Interviewer: The target is a carrier domain-containing protein from Actinomycetes, with this sequence: MADDRQPWQLKIDKEAPSMTEPATAVPVPEPDDVLTGLRDALTDVLDADDLAKIDVGAVDARTPLLSLPVDSLALMELMTRIEDRFRVYIPEDRAYAFTTVGEVVDYVRDKAAAKAARKQG

The starting minibinder has 67 residues: PTEAARELRRLRRAGRKAIRAGDLAGLLRVIEQAERVIDRLAGDPRVTREKLQDLIQLLRAMRRAAQ

The two are predicted to dock like this:
């Protein structure tokens, strides 16, 4: 029980990208596209002080997530933005388990591929 | 800075503070504030869809961090 959704939440959920895409092929994002999405999300989520501690453009697949100035809220914000951008789901326990940026990239691509396979099957 | 941008910064700061302090009750209060702000701004034609989505993304992240 807990159907306490607000009217705007129902409106946004209705307007959110649909998981039931058209029958045309759903492209699996390239690794660089996911990496760009993560860099964009870092820029949006981190304040100026935290952004000054890193070179967002140098973030790549080998970058340890623990080397980034990201607390648990910033991590969840990052994951939520990635989910919305690439239309995938990242459970909280999985989000906390990632160790490198590359693991996030791989997970997103694997989920996008599984989604594409379900629509083709 | 727009009203929506100021609210986003304020709510994000408050949520991070509550999480760093381990203050679950405080985080739940920030979540309630975010819900009210979003409800009000959703009816404001001056607020862009992009900025409203930024606020909603923060709300979802705070809810997930509260679990």
């Amino acid at each position: 029980m807990a159907d306490d959704r607000q009217p705007w939440q129902l409106k946004i959920d209705k307007e959110a990208p649909s998981m039931t895409e058209p029958a045309t092929a759903v492209p699996v994002p390239e690794p660089d596209d996911v990496l760009t999405g993560l860099r964009d999300a870092l820029t949006d989520v981190l304040d100026a002080d935290d952004l000054a501690k890193i070179d967002v453009g140098a973030v790549d697949a080998r970058t340890p997530l623990l080397s980034l100035p990201v607390d648990s809220l910033a991590l969840m914000e990052l994951m939520t933005r990635i989910e919305d951008r690439f239309r995938v789901y990242i459970p909280e326990d999985r989000a906390y388990a990632f160790t490198t940026v590359g693991e996030v990239v791989d997970y997103v691509r694997d989920k996008a591929a599984a989604k594409a396979a379900r629509k083709q099957g | 800075p727009t009203e929506a941008a100021r609210e986003l910064r304020r709510l994000r700061r408050a949520g991070r503070k509550a999480i760093r302090a381990g203050d679950l009750a405080g985080l739940l209060r920030v979540i309630e504030q975010a819900e009210r702000v979003i409800d009000r701004l959703a009816g404001d034609p001056r607020v862009t869809r992009e900025k409203l989505q930024d606020l909603i993304q923060l709300l979802r992240a705070m809810r997930r961090a509260a679990q």

Where do they meet?

Designer: Binder helices 1 and 3 lie against a mostly helical site, where the target's hydrophobic L73 and M76 sit among acidic residues, including D71, E77, D84 and E92. Binder helices 2 and 3 also touch target W8. Every structure and outcome here is a computed prediction, not a measurement.

Interviewer: Binder I56, in helix 3, rests against target W8 and I12. Is binding gained or reduced with I56E?

Designer: Greatly reduced, the prediction says, and no reliable binding arrangement emerges. This acid-rich target may tolerate negative charge poorly at that spot. The starting design remains the parent sequence, the best so far, against which each mutant is judged.

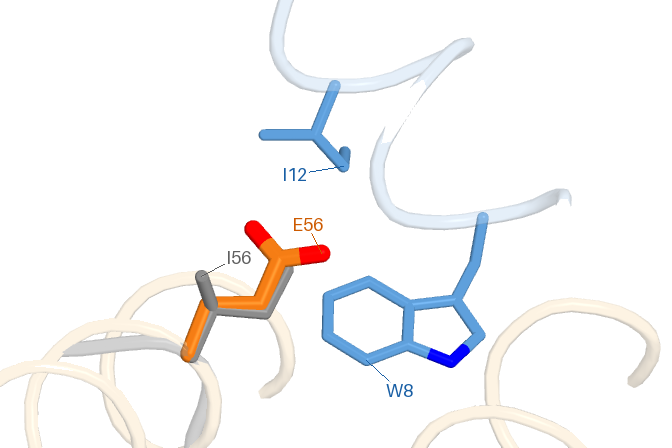
I56E laid onto the parent pose, with the old side chain gray, the new one orange, and target W8 and I12 blue. Only one of the repeated predictions is pictured each time, with dashes for its possible hydrogen bonds; the discussion ignores those that don't recur across predictions.

Interviewer: Binder K51, also in helix 3, has no consistent target contact. Suppose someone swaps in K51E. Is that an upgrade?

Designer: Yes, a predicted upgrade, and K51E joins the parent sequence. The glutamate finds no lasting partner either, so the contacts don't explain the gain.

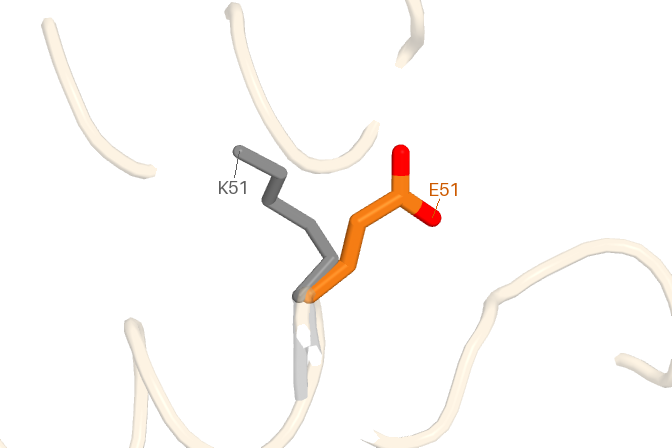
K51E with the old binder laid onto the new pose, and no target residue near enough to draw.

Interviewer: In this parent, binder R20 grazes target D71, D54 pairs with target R81, M62 meets target L73, and I56 has no stable contact. Is R20N/D54W/I56L/M62W predicted to be the better binder?

Designer: No, predicted far worse, with no dependable pose. Losing a salt bridge while adding two bulky tryptophans could spoil the fit, though no single mutation can be blamed.

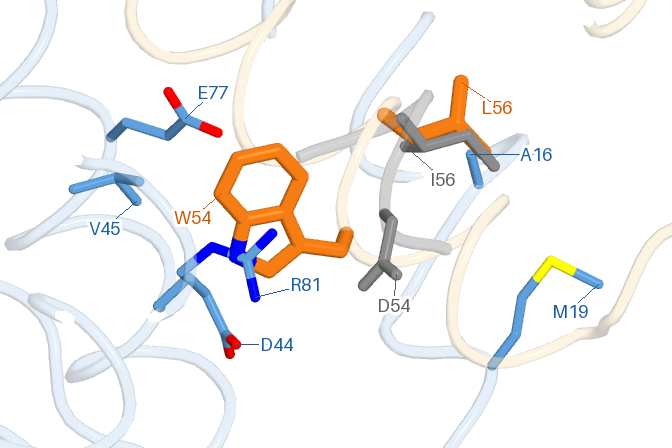
D54W and I56L on the parent pose, with target D44, V45, E77 and R81.

Interviewer: Binder R12, in helix 1, touches target V45 and pairs with target E77, which binder L58 also contacts. Binder R63 skims target Q9, and A65 skims target L73 and M76. Is binding gained or reduced with R12M/L58D/R63K/A65F?

Designer: Sharply reduced in the prediction, which cannot place the binder with confidence. Target E77 would lose a positive partner and gain a negative neighbor, a plausible cause among several.

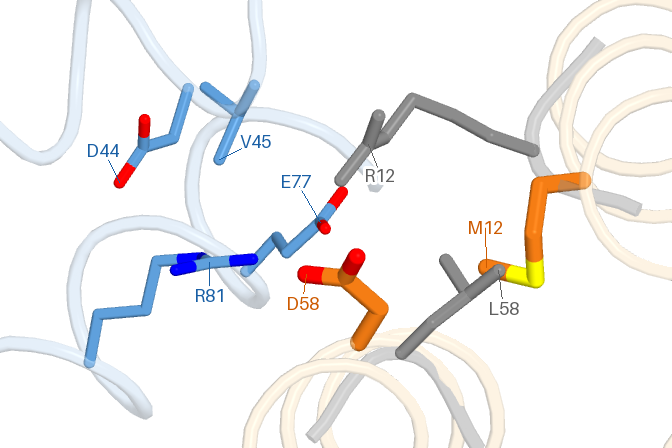
R12M and L58D on the parent pose, with target D44, V45, E77 and R81.

Interviewer: Binder Q53, in helix 3, just reaches target D84. Would Q53R be an upgrade?

Designer: No, a large predicted downgrade, without a credible pose. Arginine near aspartate sounds attractive, and the glutamine's faint contact doesn't account for this result.

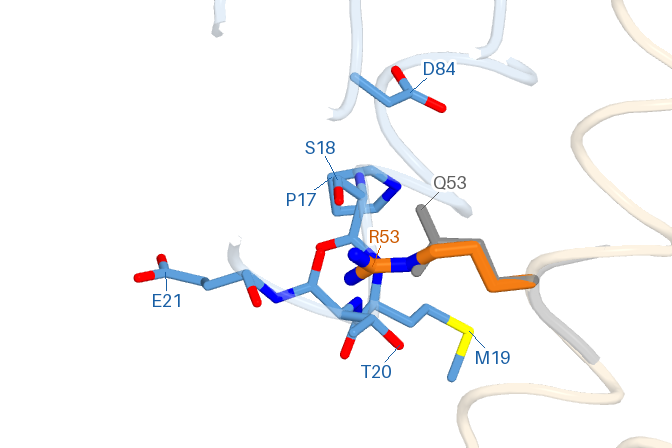
Q53R on the parent pose, with target P17 through E21 and D84.

Interviewer: Binder A61 sits against target M76 and E77, R12 engages target V45 and E77, and R20 and Q53 brush target D71 and D84, respectively. Is R12A/R20L/Q53M/A61L predicted to bind better?

Designer: No, much worse, and its placement is uncertain. Leucine may crowd the target helix where alanine fits, and removing two arginines probably weakens attraction to the acidic surface. Those effects can't be separated here.

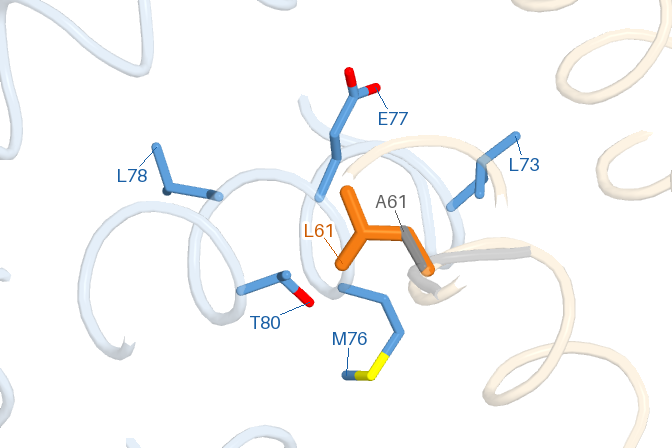
A61L on the parent pose, with target L73, M76, E77, L78 and T80.

Interviewer: Binder Q57, in helix 3, lies against target T80 and hydrogen-bonds to target D84. Is binding gained or reduced with Q57R?

Designer: Gained, by a large predicted margin, so Q57R enters the parent sequence. The arginine touches target T80 and R81 and forms a salt bridge with D84, which may outweigh repulsion from R81. Elsewhere, binder R16 gains a hydrogen bond to the target's P69 backbone, I19 shifts from target L73 to D71, and R60 eases off target T80.

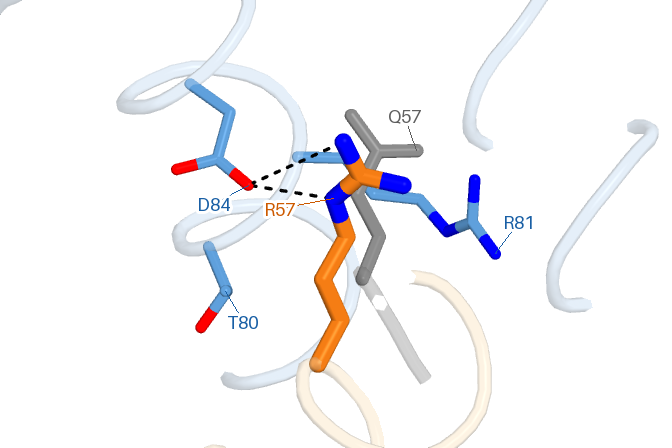
Q57R with target T80, R81 and D84.

Interviewer: So binder I19, in helix 1, now leans on target D71. Suppose it becomes I19E. Is that an upgrade?

Designer: No, a predicted downgrade. The glutamate contacts target S72 and L73, while binder R16 loses its bond to target P69 and its packing against D71, and binder L58 leaves target L73. An acid so near target D71 probably unsettles this patch.

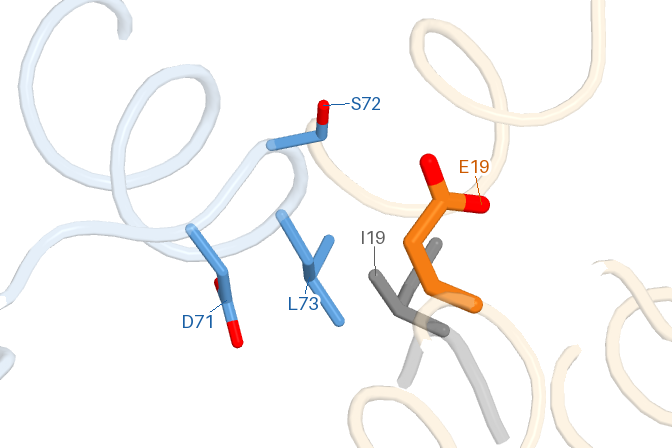
I19E with target D71, S72 and L73.

Interviewer: Binder R16 forms salt bridges with target D50 and D71, as R64 does with target E83 and E92. Binder R60 grazes target T80 and D84, and M62 touches target L73. Is R16I/R60Y/M62W/R64I predicted to be better?

Designer: No, far worse, with no trustworthy arrangement. Stripping salt bridges from both contact helices is a likely reason, although the added aromatic bulk could contribute.

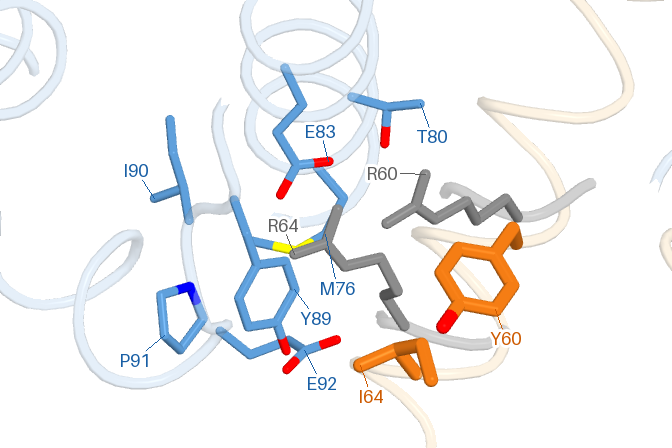
R64I and R60Y on the parent pose, with target M76, T80, E83, I90 and E92.

Interviewer: Binder I38, in helix 2, contacts target W8. Is binding gained or reduced with I38M?

Designer: Neither; predicted binding is about the same. Methionine also lies against that tryptophan, suggesting either hydrophobic side chain serves. The parent sequence keeps I38.

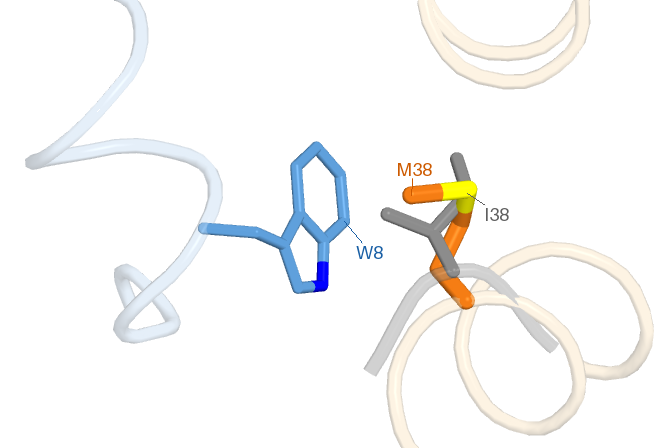
I38M with target W8.

Interviewer: Besides their salt bridges, binder R12 and R16 hydrogen-bond to the target backbone, the former at D44 and V45, the latter at P69. Binder I56 meets target W8 and I12, and R60 skims target T80 and D84. Would R12K/R16V/I56V/R60Y be an upgrade?

Designer: No, a steep predicted downgrade, leaving the pose unresolved. Valine cannot form salt bridges, and lysine keeps arginine's charge but offers fewer hydrogen bonds. Helix 1 may lose its hold, though the other mutations could matter too.

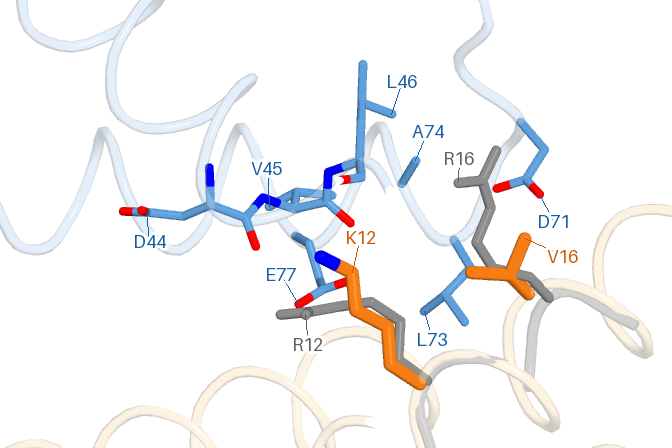
R16V and R12K on the parent pose, with target D44, V45, D71, L73 and E77.

Interviewer: Binder A65, late in helix 3, lightly touches target S72, L73, M76 and Y96. Is binding gained or reduced with A65G?

Designer: Predicted binding is greatly reduced. Glycine retains only a faint contact with target Y96. The missing methyl group probably leaves a gap, and glycine may also loosen the helix.

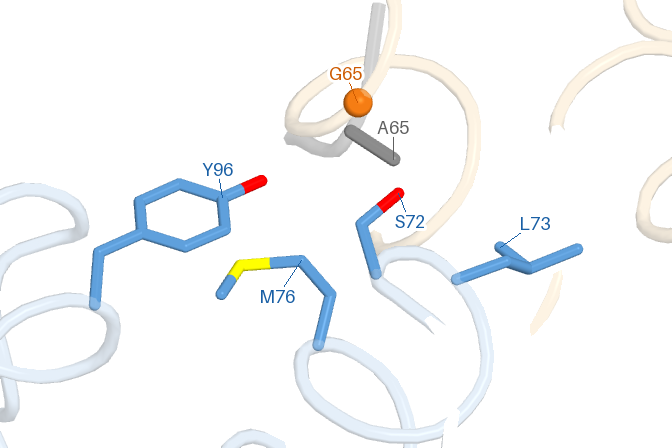
A65G with target S72, L73, M76 and Y96.

Interviewer: Binder R20, in helix 1, has a salt bridge to target D71 in this parent. Is R20K predicted to be the better binder?

Designer: No, predicted worse. Lysine makes no persistent contact, binder R16 loses its bond to target P69, and binder I19 moves from target D71 to L73. Arginine's reach and shape seem to matter beyond its charge.

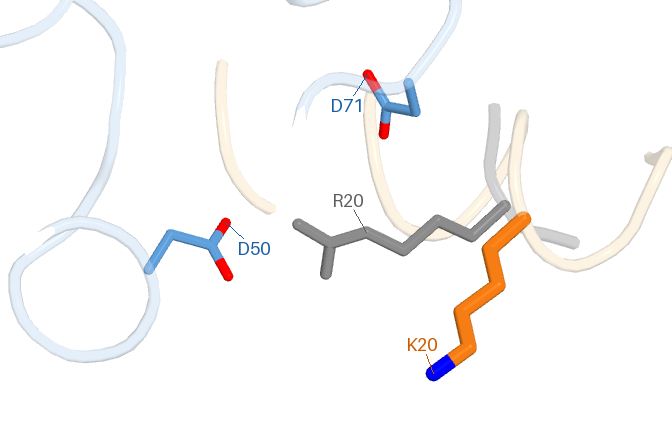
R20K with target D50 and D71.

Interviewer: Binder L59, in helix 3, rests on target W8. Suppose someone swaps in L59M. Is that an upgrade?

Designer: No, a predicted downgrade. Methionine still meets W8, while binder R16 trades its backbone bond at target P69 for one at V45 and gains a salt bridge to target E77. These shifts don't clearly explain the loss.

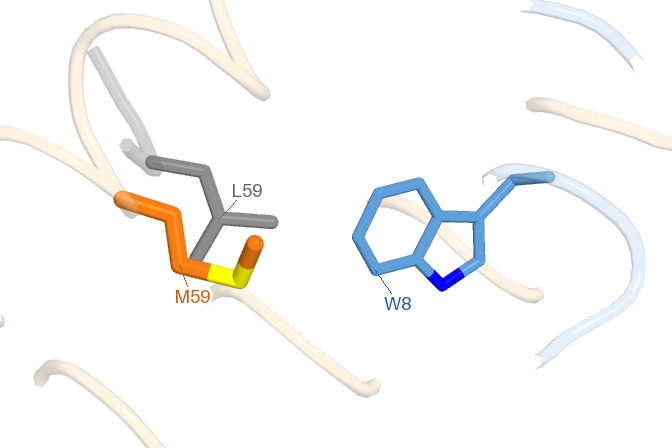
L59M with target W8.

Interviewer: Binder I19, L59 and M62 touch target D71, W8 and L73, respectively, while R64 bridges target E83 and E92. Is binding gained or reduced with I19F/L59H/M62E/R64H?

Designer: Heavily reduced in the prediction, with no convincing pose. Among the possible causes, histidine is too short and weakly charged to mimic arginine, and glutamate suits a leucine neighbor poorly.

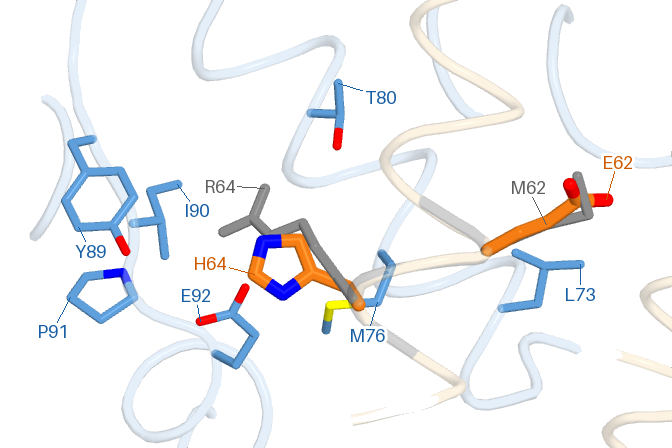
R64H and M62E on the parent pose, with target L73, M76, T80, I90 and E92.

Interviewer: Binder R16 and R64 hold those same acidic partners, A61 fits against target M76 and E77, and M62 against target L73. Is R16L/A61N/M62S/R64E predicted to bind better?

Designer: No, far worse, and the binder has no well-defined position. Reversing the charge at binder position 64 probably repels target E83 and E92, but the accompanying mutations also threaten salt bridges and hydrophobic packing.

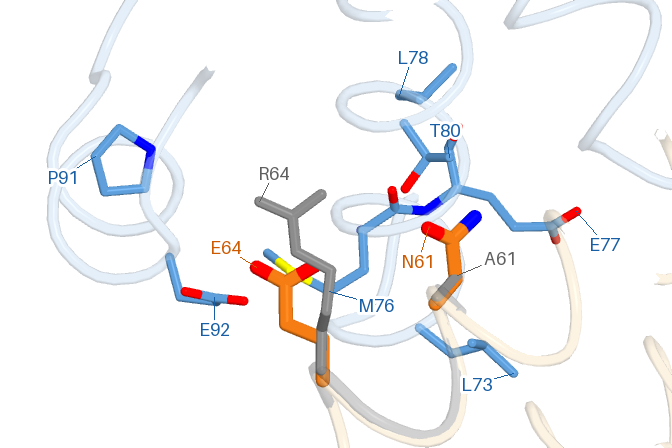
R64E and A61N on the parent pose, with target L73, M76, E77, T80 and E92.

Interviewer: Binder I19 contacts target D71, I56 meets target W8 and I12, R57 engages target T80, R81 and D84, and A65 skims the patch around target L73. Would I19V/I56R/R57Q/A65V be an upgrade?

Designer: Yes, a predicted upgrade, and all four pass into the parent sequence. Both valines settle against target L73, with V65 also reaching target M76. The restored Q57 touches target T80 and hydrogen-bonds to D84, and binder Q67 gains a hydrogen bond to target E92. Binder R56 has no regular partner, and I38 and L59 leave target W8. Fuller coverage of the hydrophobic patch may outweigh those losses, but no mutation can take sole credit.

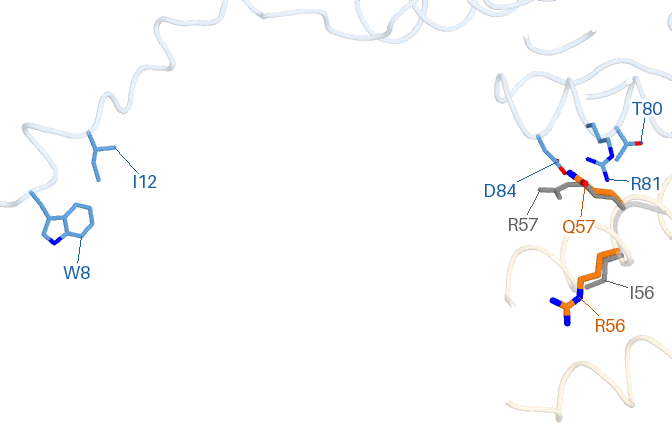
R57Q and I56R with target W8, I12, T80, R81 and D84.

Interviewer: Binder G15 grazes target L73, R16 holds target D50, P69, D71 and L73, Q57 bonds to target D84, and both Q57 and R60 touch target T80. Is binding gained or reduced with G15I/R16K/Q57E/R60Y?

Designer: Predicted binding falls a long way, and no pose is reliable. Isoleucine could crowd target L73, glutamate could repel target D84, and lysine may not sustain arginine's network. Their individual effects are unknown.

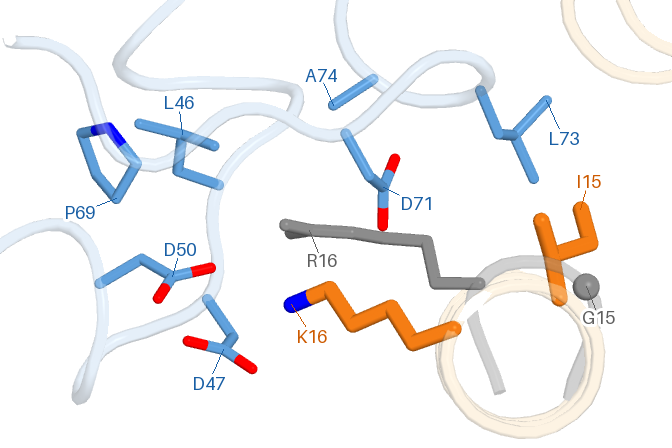
R16K and G15I on the parent pose, with target D50, P69, D71 and L73.

Interviewer: Which design ranks highest overall?

Designer: The one carrying I19V/K51E/I56R/A65V, predicted to bind far better than the start, with a confidently modelled interface: PTEAARELRRLRRAGRKAVRAGDLAGLLRVIEQAERVIDRLAGDPRVTREELQDLRQLLRAMRRVAQ

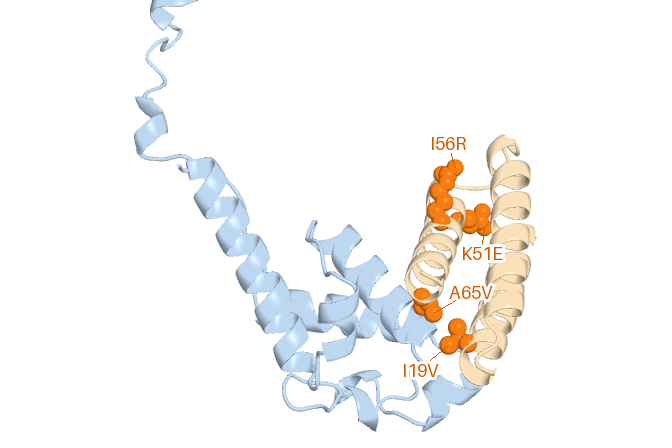
The final complex, with the target pale blue, the binder pale orange, and side chains that differ from the start as orange spheres.

Interviewer: What does this target want from a binder?

Designer: The predictions favor arginines around a snug hydrophobic center. On helix 1, binder R12 pairs with target E77, R16 with target D50 and D71, and R20 with target D71. On helix 3, R64 pairs with target E83 and E92, while D54 complements target R81. Of these, only R20 is changed alone, so support for the others comes from contacts and combined mutations.

In the center, binder V19, L58, A61, M62 and V65 cover target L73 and M76 with small or medium nonpolar side chains. Binder position 57 suits a hydrogen-bond donor for target D84: arginine wins as a single mutation, although the best design has glutamine. Packing against target W8 appears dispensable.

The predictions argue against glutamate at binder positions 19 and 56, lysine at 20, arginine at 53, methionine at 59 and glycine at 65. More tentatively, they disfavor replacing the salt-bridging arginines, or putting acids or bulky side chains into the hydrophobic center.